Interviewer: The target is a co-chaperone DjlA N-terminal domain-containing protein from Burkholderiales, and the binder is a 70-residue minibinder.

Target sequence: MRSYPANSPQAAARIVALTVVADGDIGDAETQWLDRLAVHEQLGLARHELHALLDIFCEDLLSSGQLKWADACPVDERTLAELMGEIQDPALRRKLLRLCVELAEVDARVDEGESIVLVAAVEHWGLHHEMFRPSSRN

Starting design: PKLVLPDDWVAPSVPRYFVAGAEKFGKRGVRPGERDHARSAMRFLTYLKDEVELKPADERTVTRTLALLQ

How does this design sit on the target?

Designer: It has no reliably predicted placement. All structures and binding effects here come from computation, and none is an experimental result.

Interviewer: The first round mutates the binder's first helix with F18I. What happens?

Designer: Predicted affinity is far higher, making this the best design so far. The binder now has a defined pose, with I18 against target L118 and V119. Isoleucine may fit this hydrophobic helix surface better than a bulky ring does.

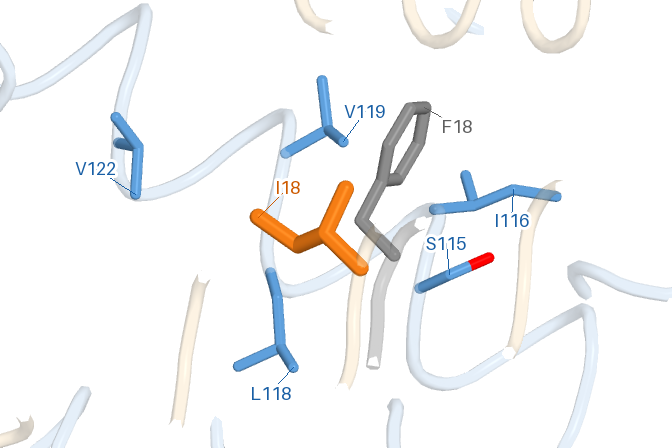
Binder F18I, with the old side chain gray, the new one orange, and target S115, I116, L118, V119 and V122 blue. The close-ups each come from a single predicted structure, whose polar contacts are dashed; the discussion ignores those that don't recur across predictions.

Interviewer: What about P6S, in a binder loop?

Designer: It is expected to enhance affinity, and it carries forward. Like proline, serine rests against target R133, but it adds a backbone hydrogen bond with target M131. Proline lacks an amide hydrogen and restricts the chain, so replacing it plausibly allows this pairing. Binder V10 loses contact with target R98.

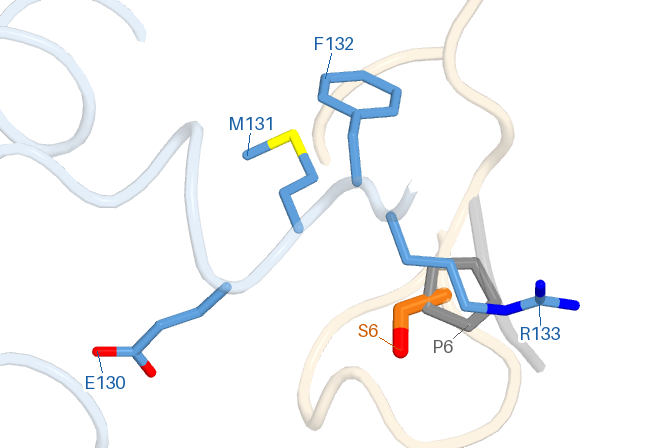
Binder P6S beside target E130, M131, F132 and R133.

Interviewer: And K2Q/I18N?

Designer: Predicted affinity is far lower, so both are dropped. Binder K2 pairs its backbone with target S135, and I18 sits against target L118 and V119, whereas the variant cannot be placed reliably. A polar asparagine facing that hydrophobic patch is the likelier cause, though the mutations are not separated.

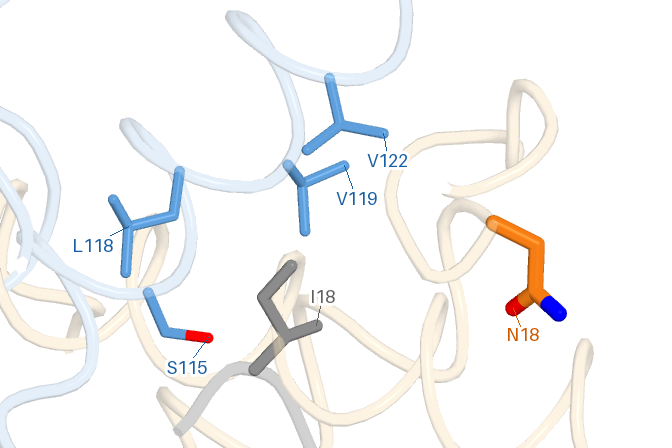
Binder I18N, overlaid on the earlier design's pose, with target S115, L118, V119 and V122.

Interviewer: What does E53V do?

Designer: It is predicted to be tolerated, without enough benefit to keep. This binder loop position gives up a salt bridge to target R137, and valine finds no lasting partner. The bridge seems dispensable, although contacts also shift along the binder's first helix.

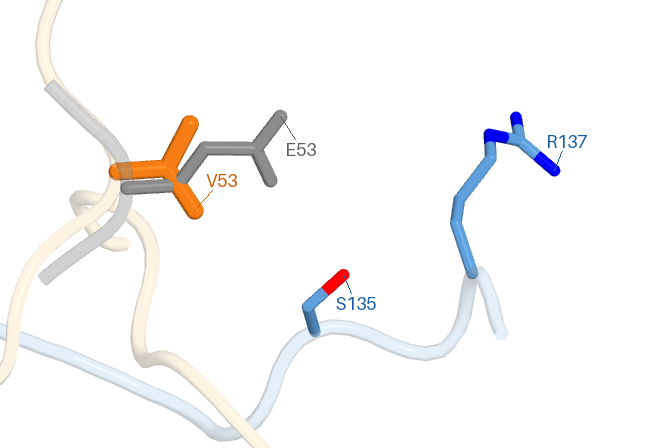
Binder E53V near target S135 and R137.

Interviewer: How does D7Y fare?

Designer: Predicted affinity is about the same, and D7 stays. The binder's loop aspartate forms a salt bridge with target R133, while tyrosine makes no stable contact. Gains elsewhere, such as binder F44 meeting target M131, may offset the loss.

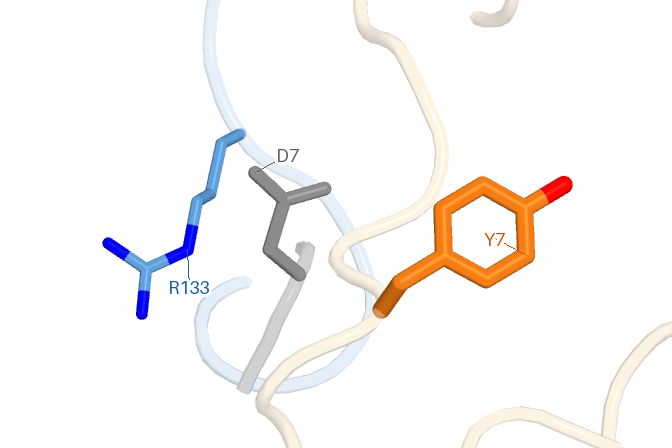
Binder D7Y beside target R133.

Interviewer: What follows from G21A, in the first helix?

Designer: It is predicted to be severely damaging and is discarded. Glycine only grazes target V110, E112 and S115. Alanine presses against that serine, and binder Y17 loses target A104. The helices probably approach too closely here to accommodate even a methyl group.

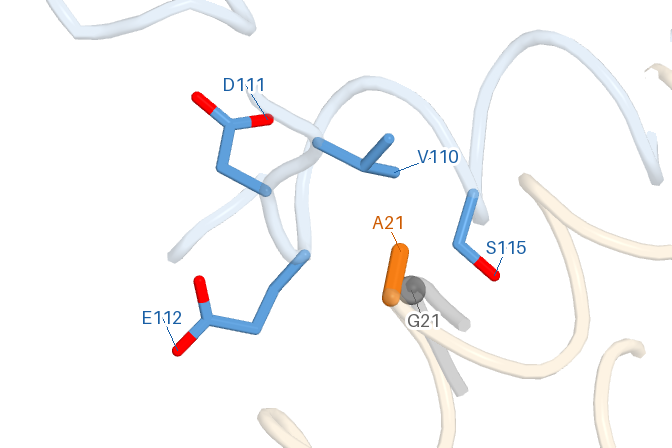
Binder G21A facing target V110, D111, E112 and S115.

Interviewer: And Y17L/F25M, in the same helix?

Designer: Predicted affinity is higher, and the pair joins the best design so far. Tyrosine spreads broadly, hydrogen bonding to target E114 and the D111 backbone. Leucine gives up those bonds, keeps target E105, V110 and L118, and adds V101. Methionine touches target E112 and I116, as phenylalanine does. A compact aliphatic group may suit the largely hydrophobic site around binder position 17, but neither mutation can take sole credit.

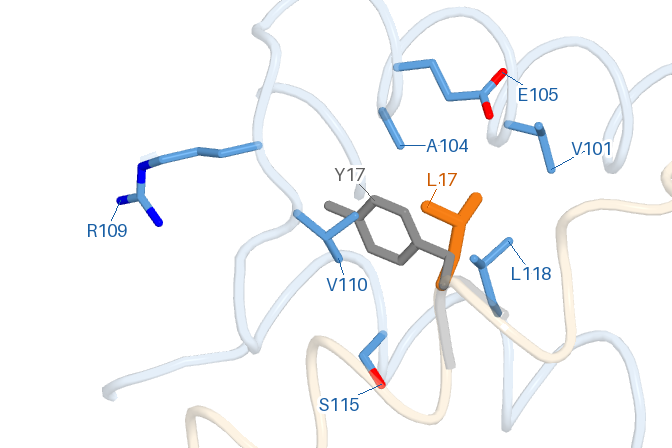
Binder Y17L among target V101, A104, E105, V110 and L118.

Interviewer: What comes of L5G/E34D?

Designer: The pair is expected to reduce affinity and is left behind. In the binder's strand, L5 lies against target M131 and F132. Glycine loses both, and neighbouring binder V4 loses its backbone pairing with target R133. In the second helix, D34 stays near the like-charged target D71 but lacks glutamate's hydrogen bond to the target A72 backbone. A loosened strand is a plausible cause, though either mutation could contribute.

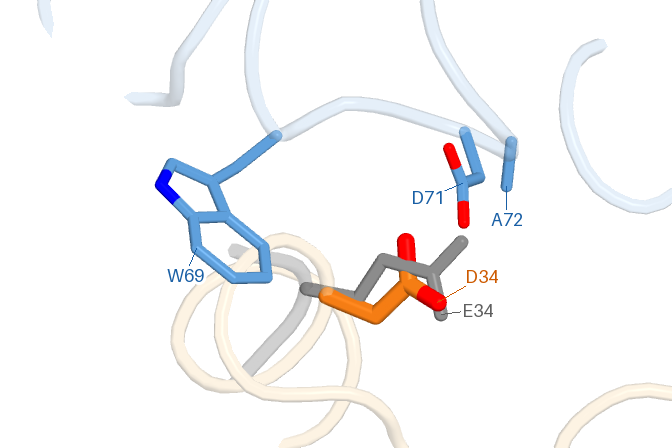
Binder E34D near target W69, D71 and A72.

Interviewer: The next round puts S40R/L48V in the second helix. What is the result?

Designer: Predicted affinity hardly moves, so neither is kept. Serine hydrogen bonds to target E77, whereas arginine forms salt bridges with target E77 and E123 and a hydrogen bond to H124. Valine retains leucine's contact with target F132. The cost of ordering and desolvating arginine may cancel its gains, and binder H37 also loses its hydrogen bond to target E77.

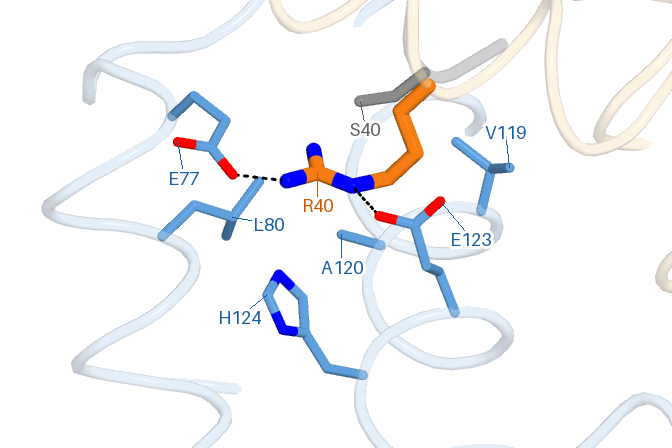
Binder S40R with target E77, V119, A120, E123 and H124.

Interviewer: How about L17M/Y47W?

Designer: The combination is predicted to be tolerated, leaving the best design so far unchanged. Methionine keeps leucine's contacts with target V101, V110 and L118 but loses E105. In the second helix, tryptophan meets target H128 and F132 just as tyrosine does, so the larger ring finds no new partner.

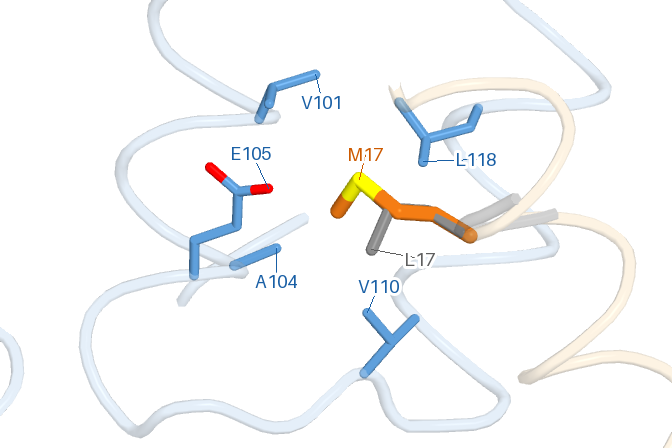
Binder L17M among target V101, A104, E105, V110 and L118.

Interviewer: And P15F/A41T, one mutation in each helix?

Designer: Together they are predicted to be advantageous, and both carry forward. Their own contacts do not explain it: phenylalanine only brushes target M131, which proline rests against, and both alanine and threonine scarcely reach target V119. Elsewhere, binder W9, A11 and L17 gain target R94, M131 and A104, respectively, while binder D7 loses its salt bridge. Removing a helical proline might let the segment settle differently, but that effect is not isolated.

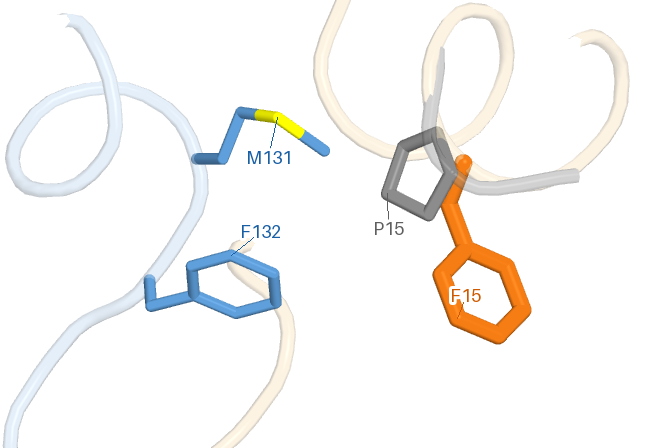
Binder P15F beside target M131 and F132.

Interviewer: What happens with S6N/E34D?

Designer: Expected affinity is essentially unchanged, and neither is adopted. Asparagine preserves serine's backbone pairing with target M131 and adds a hydrogen bond to the target E130 backbone. Aspartate remains near target D71 and this time keeps the bond to A72. That points toward L5G as the earlier liability, although the surrounding design differs.

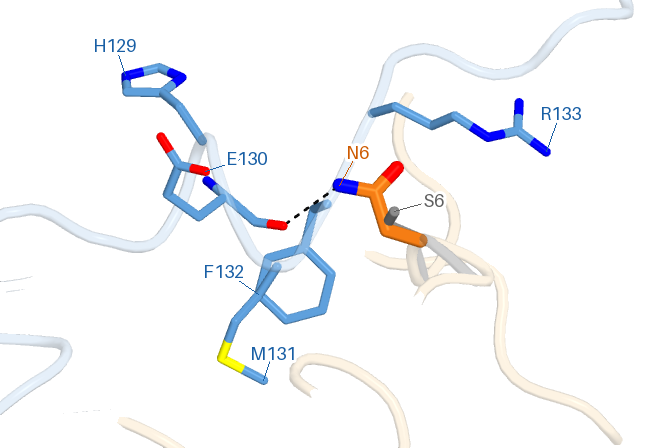
Binder S6N alongside target E130, M131, F132 and R133.

Interviewer: What about R28K, in the first helix?

Designer: It is predicted to be neutral, so R28 remains. Both side chains form a salt bridge with target E112, suggesting that either positive group serves here.

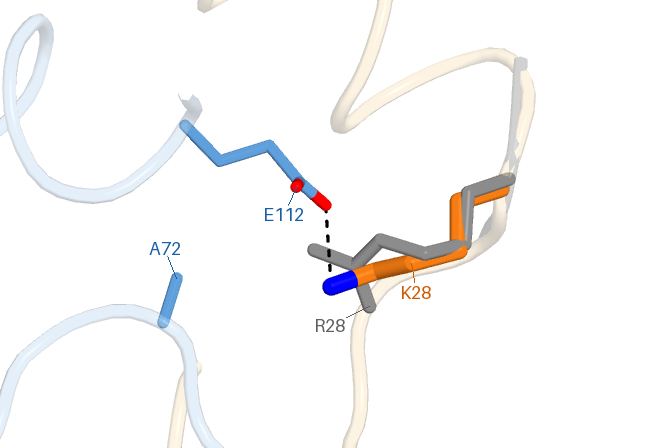
Binder R28K with target A72 and E112.

Interviewer: And V14A/T41F?

Designer: Predicted affinity stays about level, and the pair is set aside. In the first helix, alanine keeps valine's contact with target M131 but loses L97. Phenylalanine reaches target S115, I116 and V119, where threonine makes little contact, while binder L17 loses target A104 and binder M25 loses target E112. Gains and losses may balance.

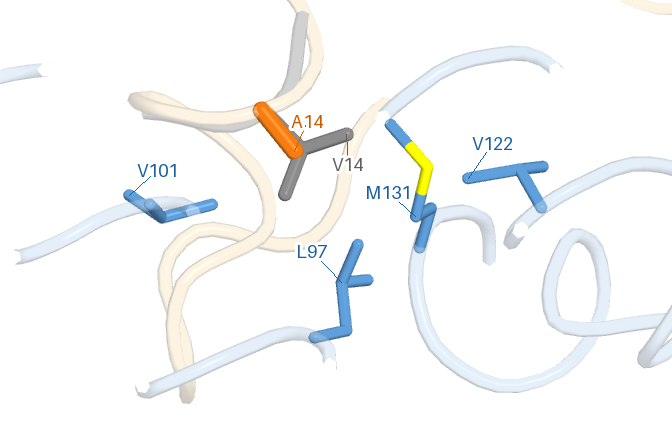
Binder V14A among target L97, V101, V122 and M131.

Interviewer: What does W9G/S40R bring?

Designer: It is predicted to be tolerated, with no clear gain, and is not retained. The binder's loop tryptophan lies against target R94, L97 and E130, all of which glycine loses. Arginine again replaces serine's hydrogen bond with salt bridges to target E77 and E123. Either the tryptophan contributes little or the new contacts compensate.

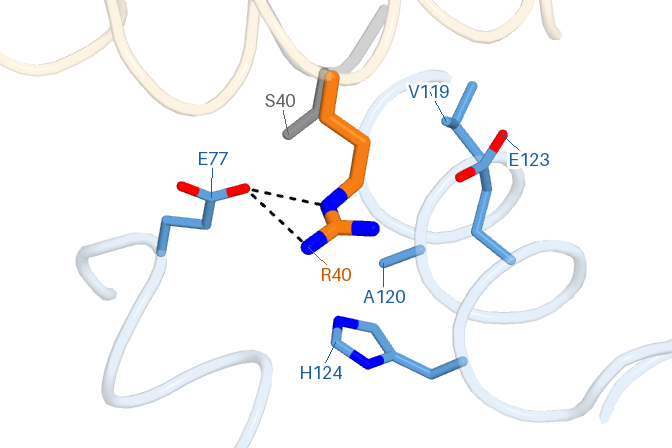
Binder S40R facing target E77, V119, A120, E123 and H124.

Interviewer: How does S6Q/T41F compare?

Designer: No real change in affinity is expected, so the best design so far stands. Glutamine keeps the backbone pairing with target M131 and adds a bond to the E130 backbone. Phenylalanine again covers target S115, I116 and V119, but binder L17 loses target V101 and A104. Both rounds containing T41F shed some first-helix contacts, so the ring may nudge that helix.

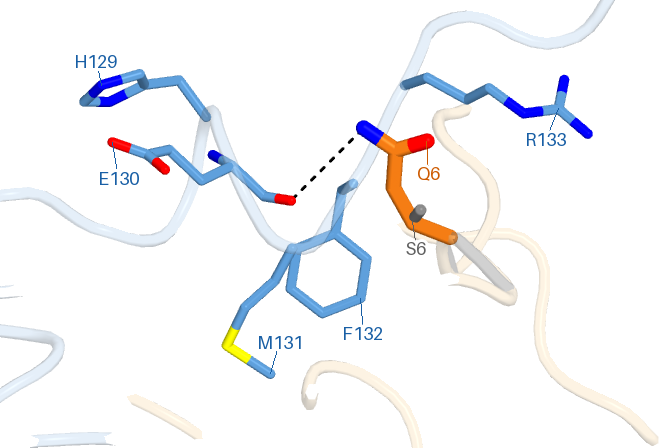
Binder S6Q alongside target E130, M131, F132 and R133.

Interviewer: And E53Q?

Designer: Predicted affinity is much the same, and E53 stays. In this design the glutamate only skims target S135, as does glutamine, so the charge appears to matter little.

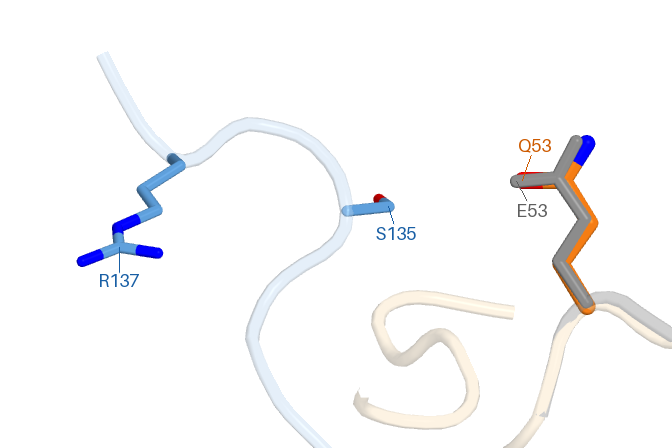
Binder E53Q near target S135 and R137.

Interviewer: Which design ranks best overall?

Designer: The one carrying F18I, P6S, Y17L/F25M and P15F/A41T. Its predicted affinity is far higher than the starting design's, and its interface is modelled with confidence.

Final sequence: PKLVLSDDWVAPSVFRLIVAGAEKMGKRGVRPGERDHARSTMRFLTYLKDEVELKPADERTVTRTLALLQ

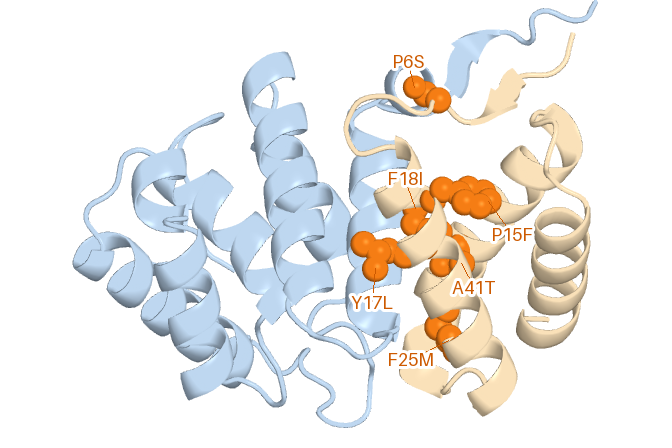
The final complex, with the target pale blue, the binder pale orange, and side chains that differ from the start as orange spheres.

Interviewer: What does this target want from a binder?

Designer: The predictions favor a helix fitted closely to the target's hydrophobic surface. That means isoleucine at binder position 18 against target L118 and V119, leucine or methionine at binder position 17 against target V101 and L118, and glycine at binder position 21. Positive side chains flank this patch, with binder R16 pairing with target E105, and binder K24 and R28 with target E112.

They also favor backbone pairing from binder K2, V4 and S6 to target S135, R133 and M131. Serine, asparagine and glutamine all serve at binder position 6. Hydrophobic binder residues L3, L5, Y47, L48 and V52 gather around target F132, binder F44 covers target V119 and M131, and binder H37 and S40 hydrogen bond to target E77.

The predictions disfavor added bulk at binder position 21 and proline at 6. With less certainty, since these come from paired mutations, they disfavor a polar residue at 18, glycine at 5 and proline at 15. Extra salt bridges or larger rings along the binder's second helix bring no clear predicted gain in the combinations tried.